# Minibinder design against a tRNA-modifying enzyme subdomain

An arginine on one of the target's helices stood out at this site, with an aspartate, a valine and a glutamate of the starting binder gathered around it. The target was the tRNA uridine 5-carboxymethylaminomethyl modification enzyme C-terminal subdomain domain-containing protein from Candidatus Acetothermia bacterium, and the binder was a 93-residue helical miniprotein.

Target sequence: MRSEAEIEAKYAGYLAQQERAIKRLRRLEELAIPKDIDYTMFSSLSVEGRELLSRVRPRSFGQATRIPGVSQADLSMFAIYLRR

Starting binder: GEVFTEEEEKLMKIFKEFHEKYDKLDKEGKEEEMKKAKSDFKKKILKELKNADSPDEILHRVMERLASIEEFSPKLNDVEFLDILVEILAELQ

In silico complex, binder last:
């Protein structure tokens, strides 16, 4: 049987990891999107993803993540382009 | 596509192995080993993509497949992971 101290140590490591991940996500969500961005230039995004982003024209990455229908793969590639 | 190329399968394996290893090292706080794991991951991905005509299209397809796996979907928005991919694509020109 594991001791309570061992369980608490593993749980603390998990919580610390989760806290770091949350901070990284917040930094990504605050990434600004240029007002005049041309979504047709992102050929690696899906056609649907480009159309949705062009229609909504989010001002931050966090706003983009909340658009229904924009896939996770599209969002990840979009973030890569924004951080170039 | 529904069919994986050998290149996509190899890339999928590299992503999965890195993620599992990095996640464990992160929980254990092993910062030096995490740095090495990132460097090794970059080298493996660069080796697979250096002759590709469209490396970002290949990465998009690989990420689509990873996103369909529940364990990986929320981790594709991790800025540490995304920054590694930014570096890789910059080196491929």
């Amino acid at each position: 049987m594991r001791s309570e101290a061992e369980i608490e140590a593993k749980y603390a490591g998990y919580l610390a990891q989760q806290e770091r991940a949350i901070k990284r996500l917040r930094r990504l969500e605050e990434l600004a999107i240029p007002k005049d961005i041309d979504y047709t230039m992102f050929s690696s995004l899906s056609v649907e993803g480009r159309e949705l982003l062009s229609r909504v024209r989010p001002r931050s990455f966090g706003q983009a993540t909340r658009i229904p229908g924009v896939s996770q793969a599209d969002l990840s590639m979009f973030a890569i382009y924004l951080r170039r | 596509g529904e069919v994986f190329t050998e290149e996509e399968e190899k890339l999928m394996k590299i992503f999965k192995e890195f993620h599992e290893k990095y996640d464990k090292l992160d929980k254990e706080g092993k910062e030096e080993e995490m740095k090495k794991a990132k460097s090794d991951f970059k080298k493996k991905i660069l080796k697979e993509l250096k002759n590709a005509d469209s490396p970002d299209e290949i990465l998009h397809r690989v990420m689509e497949r990873l996103a369909s796996i529940e364990e990986f979907s929320p981790k594709l928005n991790d800025v540490e992971f995304l920054d590694i991919l930014v570096e890789i694509l910059a080196e491929l020109q």

All structures and binding outcomes here were computed, not measured. Each design added binder substitutions to the current lead, initially the starting binder, and was compared with it.

## 1. E33G and E70P

Neither E33, in the binder's helix 2, nor E70, in a loop, had lasting contact with the target. Binding was evaluated for the pair, which was predicted to help, and this design became the current lead. The new residues also stayed clear of the target, so contacts did not explain the gain.

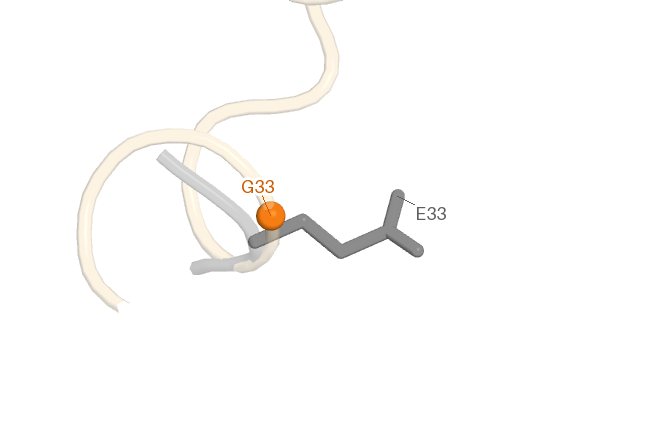
E33G, with no target residue near enough to draw; close-ups show the old side chain in gray, the new in orange and target residues in blue. Each close-up shows one of several predicted models, with close polar atoms joined by dashes; the text follows the consensus of the predictions, so the two can differ.

## 2. L76M and E80D

L76, in helix 4, had a backbone hydrogen bond with target S76, while E80, in helix 5, lay against target R24 and formed a salt bridge with it. From what the model said, the substitutions likely diminished binding, and they were dropped. The hydrogen bond and salt bridge survived, but the shorter D80 no longer packed with the arginine, and binder V79 lost touch with target R83. Either substitution could have been responsible.

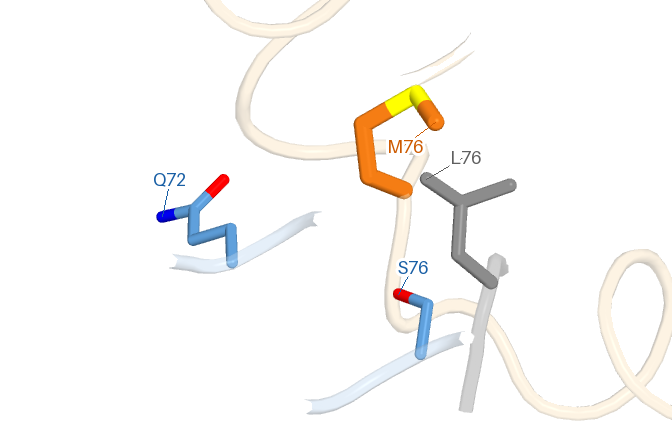
L76M beside target Q72 and S76.

## 3. D83N and L89M

In helix 5, D83 formed a salt bridge with target R83, and L89 grazed target I80 and R84. Predicted affinity fell sharply, and the current lead stayed. The binder could not be placed reliably. Removing the charge opposite the arginine was a plausible cause, though L89M may have contributed.

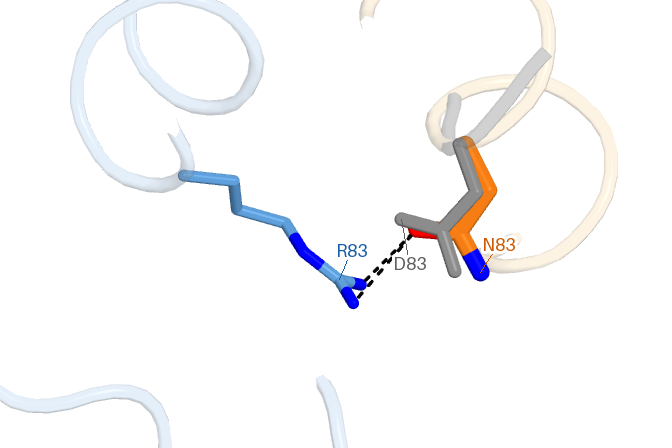
D83N beside target R83.

## 4. D23N and D56F

D23, in helix 1, hydrogen-bonded to target Q17. D56, in helix 3, rested on target S44 and hydrogen-bonded to target Y81. The modeled complex suggested much looser binding, and neither substitution was kept. No trustworthy arrangement emerged. Phenylalanine could not have replaced aspartate's hydrogen bond, but its effect was not separated from that of D23N.

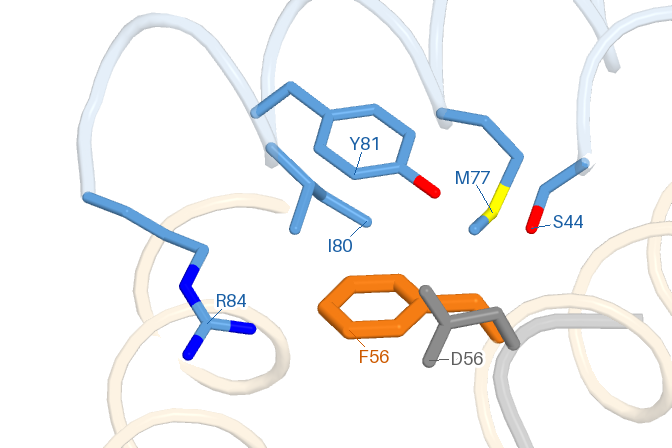
D56F among target S44, M77, I80, Y81 and R84.

## 5. H60S and S73N

H60, in helix 3, lay among target S44, A73 and M77 and hydrogen-bonded to target D74. S73, in helix 4, only brushed target Q72. The substitutions likely made a far looser binder and were discarded. Its position on the target was uncertain, perhaps because serine was too small to span the surface histidine had covered.

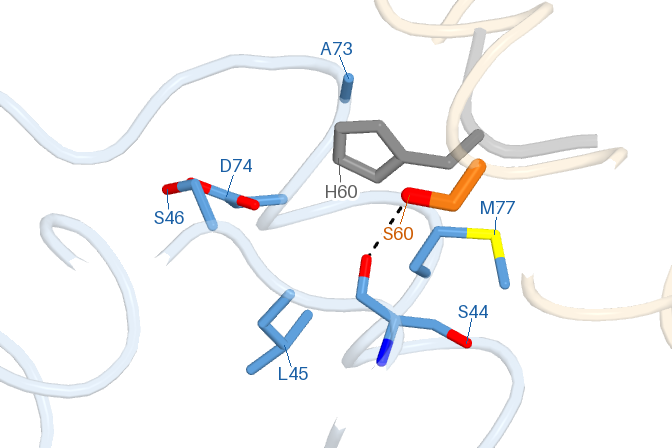
H60S near target S44, A73, D74 and M77.

## 6. K27H and L76Q

K27, in helix 1, leaned on target Y14 and Q17, and L76 had its backbone hydrogen bond with target S76. The pair was predicted to hurt binding badly, leaving the current lead in place. With no dependable model of the complex, the loss could not be traced to particular contacts.

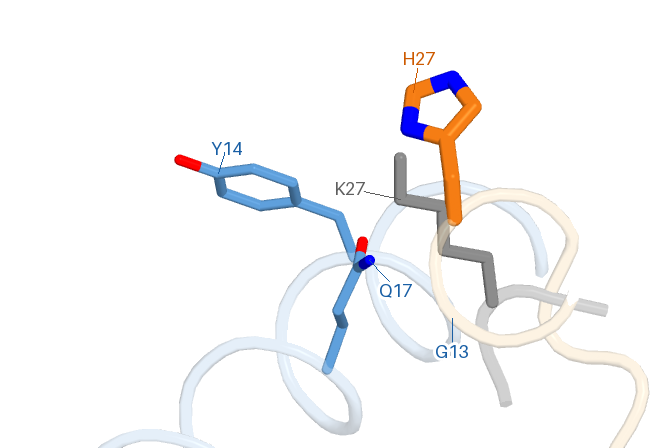
K27H near target G13, Y14 and Q17.

## 7. D23Q and N77F

D23 hydrogen-bonded to target Q17, and N77, in helix 4, to target S76. According to the model, these substitutions likely diminished binding, and they were not retained. F77 reached target L28, F61, Q72, L75 and S76, a largely nonpolar pocket. However, Q23 lost its hold on the target, and binder E80 parted from target R24. Those losses may have outweighed the added packing.

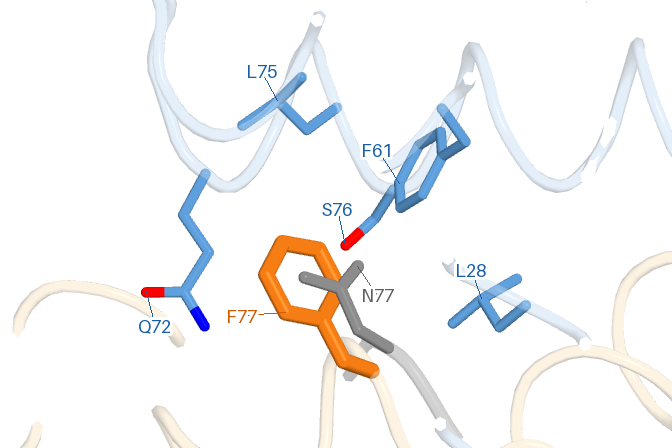
N77F among target L28, F61, Q72, L75 and S76.

## 8. V79E and L82V

Both positions lay in helix 5, where V79 touched target R24 and R83, and L82 touched target L28, S76 and I80. Predicted affinity improved greatly, and this design became the current lead. E79 lay along target R24, R27, L28 and R83, forming salt bridges with R27 and R83. The smaller V82 met target A79, I80 and R83. An acid among arginines offered a likely explanation, although neither substitution was tested alone.

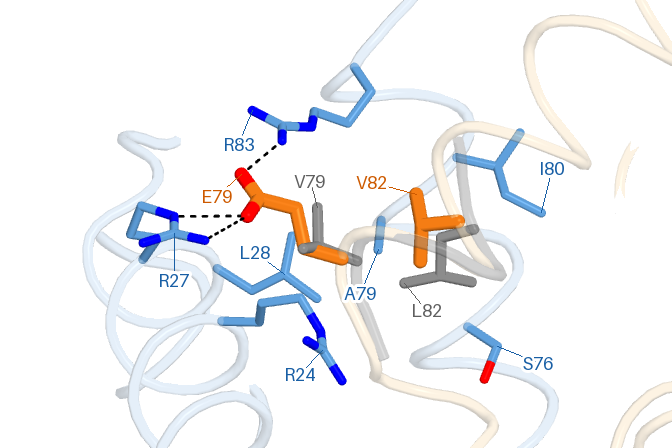
V79E and L82V with target R24, R27, L28, A79, I80 and R83.

## 9. K27N and M63W

K27 touched target Q17, while M63, in helix 3, fitted against target A73, S76 and M77. The modeling suggested much looser binding, so the current lead was unchanged. The binder found no convincing placement. A rigid tryptophan may have been too bulky where flexible methionine had met the target helix, though K27N could also have mattered.

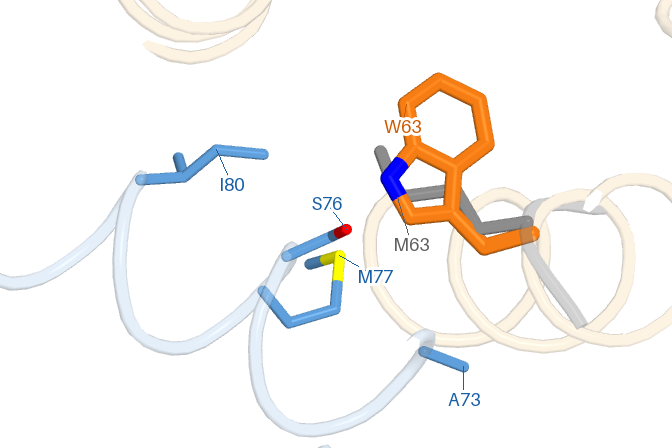
M63W facing target A73, S76, M77 and I80.

## 10. H60R and L76T

H60 sat among target S44, A73 and M77 and hydrogen-bonded to target D74. L76 touched target Q72 and had its backbone bond with target S76. The pair likely made a looser binder and was set aside. R60 hydrogen-bonded to the backbone of target S44 and touched L45, but gave up A73 and D74. T76 kept the backbone bond while losing target Q72. Poorer contact with that target helix may have been the cost.

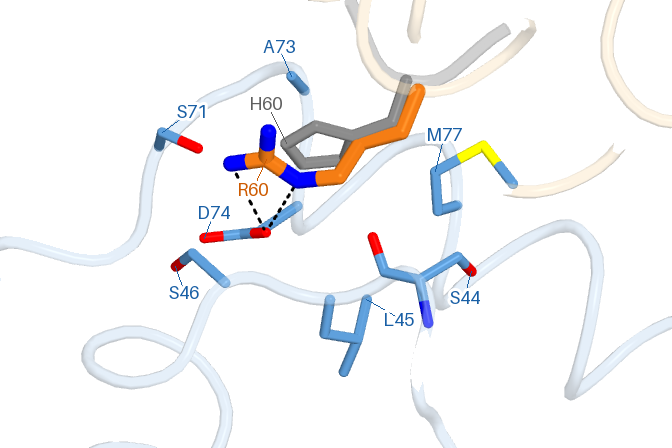
H60R near target S44, L45, A73, D74 and M77.

## 11. D26S and K27Y

In helix 1, both residues touched target Q17, and D26 held target R20 through a salt bridge and a backbone hydrogen bond. The substitutions were predicted to hurt binding severely and were dropped. Y27 reached target K10, G13 and Y14, hydrogen-bonding to the K10 backbone, but S26 only skimmed target Q17 and R20. The new contacts apparently could not make up for the lost charge pair.

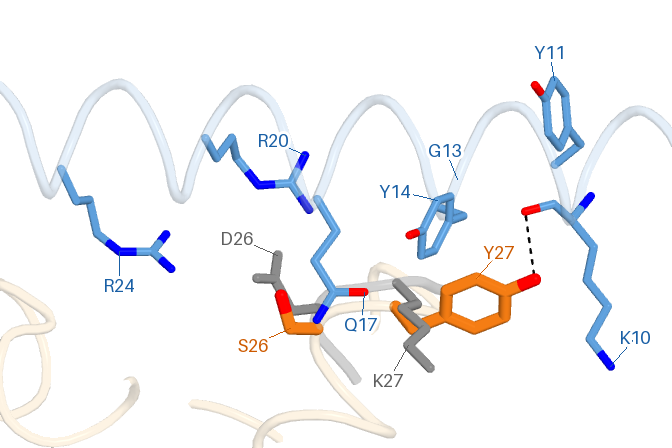
K27Y and D26S with target K10, G13, Y14, Q17 and R20.

## 12. H60Y and N77F

H60 had its hydrogen bond to target D74 and contacts with S44, A73 and M77. N77 touched target F61 and hydrogen-bonded to target Q72 and S76. From what the model said, the pair likely had little effect on binding, and the current lead stayed. Y60 preserved the A73, D74 and M77 contacts and added a hydrogen bond to target S71. F77 met target F61, Q72 and L75, while binder L76 lost its contacts. Gains and losses may have balanced.

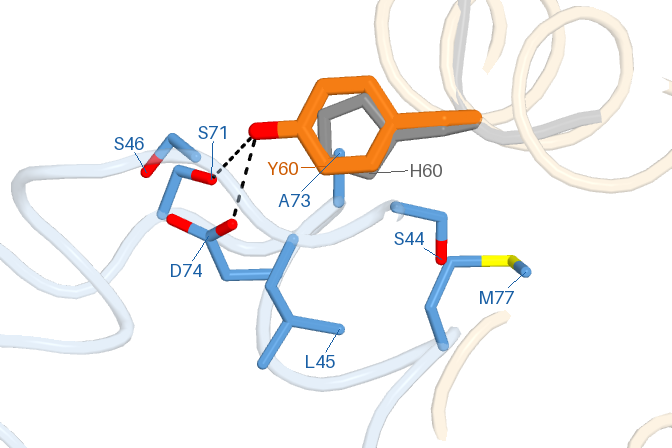
H60Y near target L45, S71, A73, D74 and M77.

## 13. N77L and V86A

N77 lay by target F61, hydrogen-bonded to target Q72 and S76, and V86, in helix 5, rested on target I80, R83 and R84. Predicted affinity improved, making this the current lead. L77 nestled among target F61, Q72, L75 and S76, while A86 kept only light contact. Binder D26 and S73 gained hydrogen bonds to target Q17 and Q72, respectively. Leucine plausibly suited the nonpolar pocket, but the gain belonged to the pair.

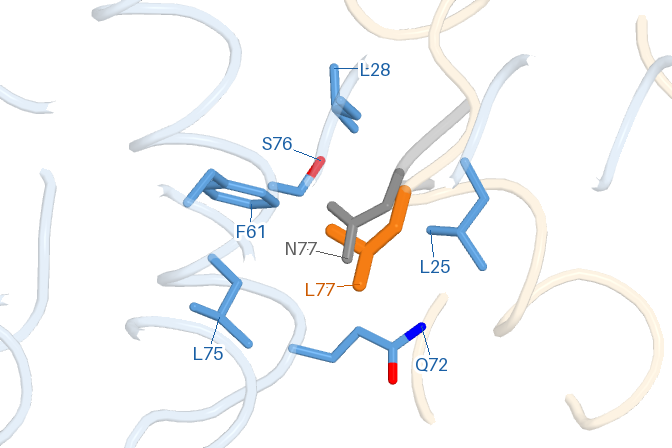
N77L among target L28, F61, Q72, L75 and S76.

## 14. L77I and V82W

L77 occupied the pocket by target F61 and L75, and V82 touched target L28, A79, I80 and R83. The modeled complex suggested far looser binding, and both substitutions were discarded. W82 extended to target F61 and hydrogen-bonded to target S76, while I77 lost both of those neighbors. Binder D23 and D26 also lost contacts with target Q17. Tryptophan may have crowded the pocket and shifted the binder.

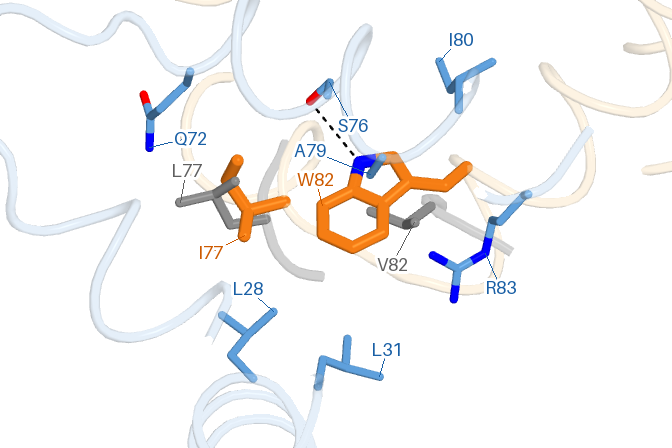
V82W and L77I with target L28, Q72, S76, A79, I80 and R83.

## 15. F4L and E32K

F4, in a loop near the N-terminus, and E32, in helix 2, had no persistent target contacts. The substitutions likely made the binder neither tighter nor looser and were not kept. Both new residues remained off the interface, which probably explained why even a charge reversal mattered little.

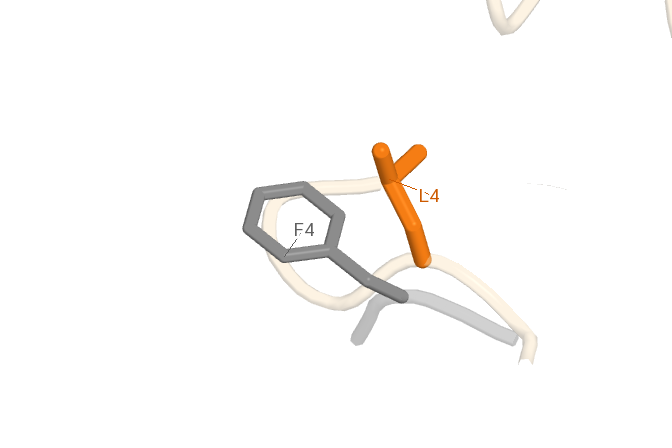
F4L, with no target residue near enough to draw.

## 16. K27L and E57Q

K27 touched target Q17, and E57, in helix 3, touched target S44. In the prediction, the pair neither helped nor hurt binding, so the current lead stood. L27 spread across target G13, Y14 and Q17, and Q57 stayed against target S44. Neither original charge had formed a salt bridge with the target, which may have made them dispensable.

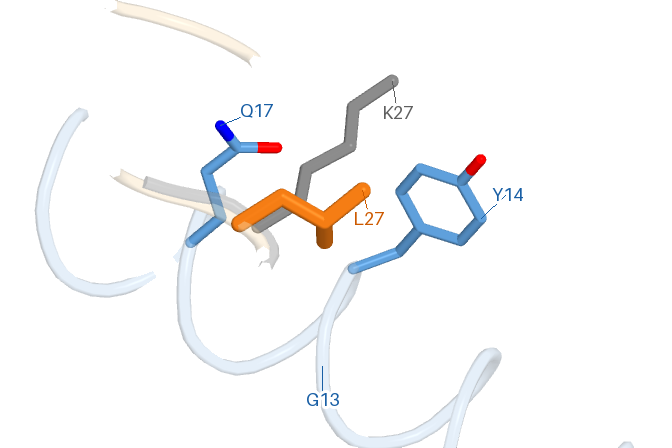
K27L against target G13, Y14 and Q17.

## 17. D78F and E80Y

D78, in the loop before helix 5, and E80 each lay against target R24 and formed a salt bridge with it. The model indicated that the substitutions likely diminished binding greatly, and they were dropped. F78 turned toward the pocket around target L28, F61 and L75, and Y80 hydrogen-bonded to target Q17. Binder D83 picked up target R24, while binder S73 lost its bonds to target Q72. Removing both acids probably disturbed the fit around the arginine.

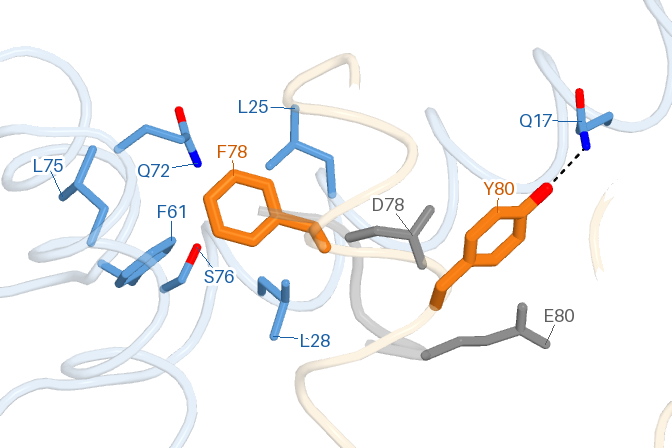
D78F and E80Y with target Q17, L25, L28, F61 and L75.

## 18. L46V and E80N

L46, in helix 2, had no regular target contact, while E80 had its packing and salt bridge with target R24. Predicted affinity stayed about the same, as did the current lead. V46 remained off the interface, and N80 touched the arginine without a salt bridge. Binder D78 may have supplied enough charge there.

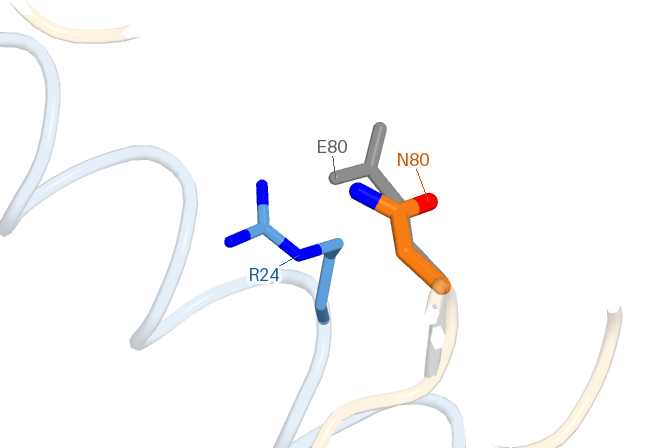
E80N beside target R24.

## 19. K27L and E80N

K27 rested on target Q17, and E80 was paired with target R24. The modeled complex suggested essentially unchanged binding, and neither substitution was adopted. L27 again covered target G13, Y14 and Q17, while N80 hardly met the arginine. Binder D23 and D26 lost some contacts with target Q17 and R20. The result agreed with the earlier tolerance of each substitution.

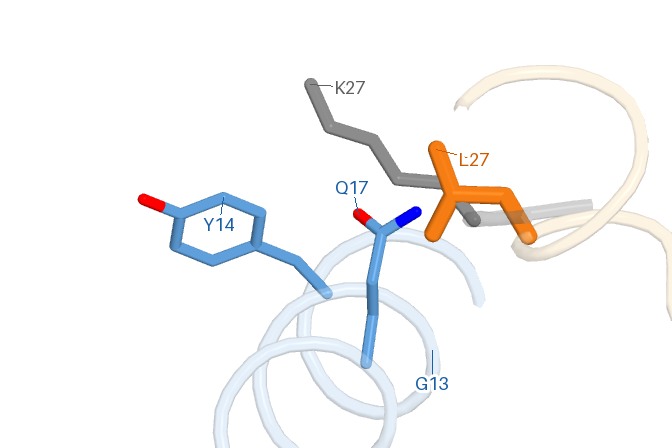
K27L next to target G13, Y14 and Q17.

## What the predictions favored

The best design overall was design 13, carrying E33G, E70P, N77L, V79E, L82V and V86A. Its interface was modeled with confidence, and its predicted binding was far better than the starting binder's.

Final binder: GEVFTEEEEKLMKIFKEFHEKYDKLDKEGKEEGMKKAKSDFKKKILKELKNADSPDEILHRVMERLASIPEFSPKLLDEEFVDILAEILAELQ

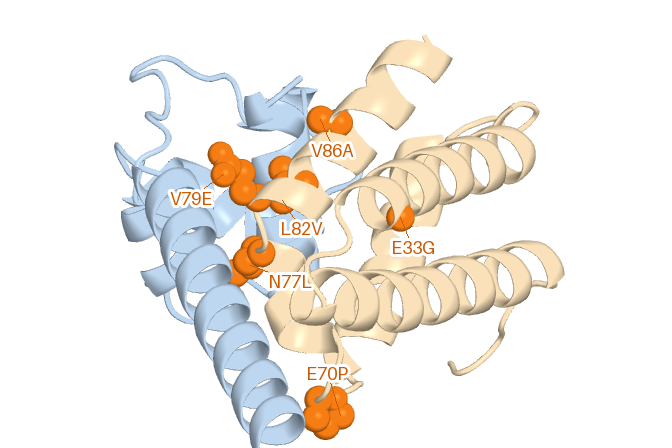
The final complex, with the target in pale blue, the binder in pale orange and side chains that differ from the start as orange spheres.

The predictions favored acids facing the target's arginines: binder D26 at R20, D78 at R24, E79 at R27 and R83, and D83 at R83. Binder E80 could become asparagine with D78 still present, although the design containing E80D fared worse.

Beside this charged patch, they favored moderately sized nonpolar residues, with binder L77 in the pocket by target F61 and L75, and binder V82 against target L28, A79 and I80. Binder position 60 suited a polar ring, histidine or tyrosine, able to hydrogen-bond to target D74 while covering A73 and M77.

Because substitutions came in pairs, the cautions were inferences. The predictions argued against removing the acids at binder positions 23, 26, 56, 78 and 83, replacing binder L76, or putting tryptophan at binder positions 63 or 82. Extra aromatic contacts did not compensate in designs that lost the polar ones.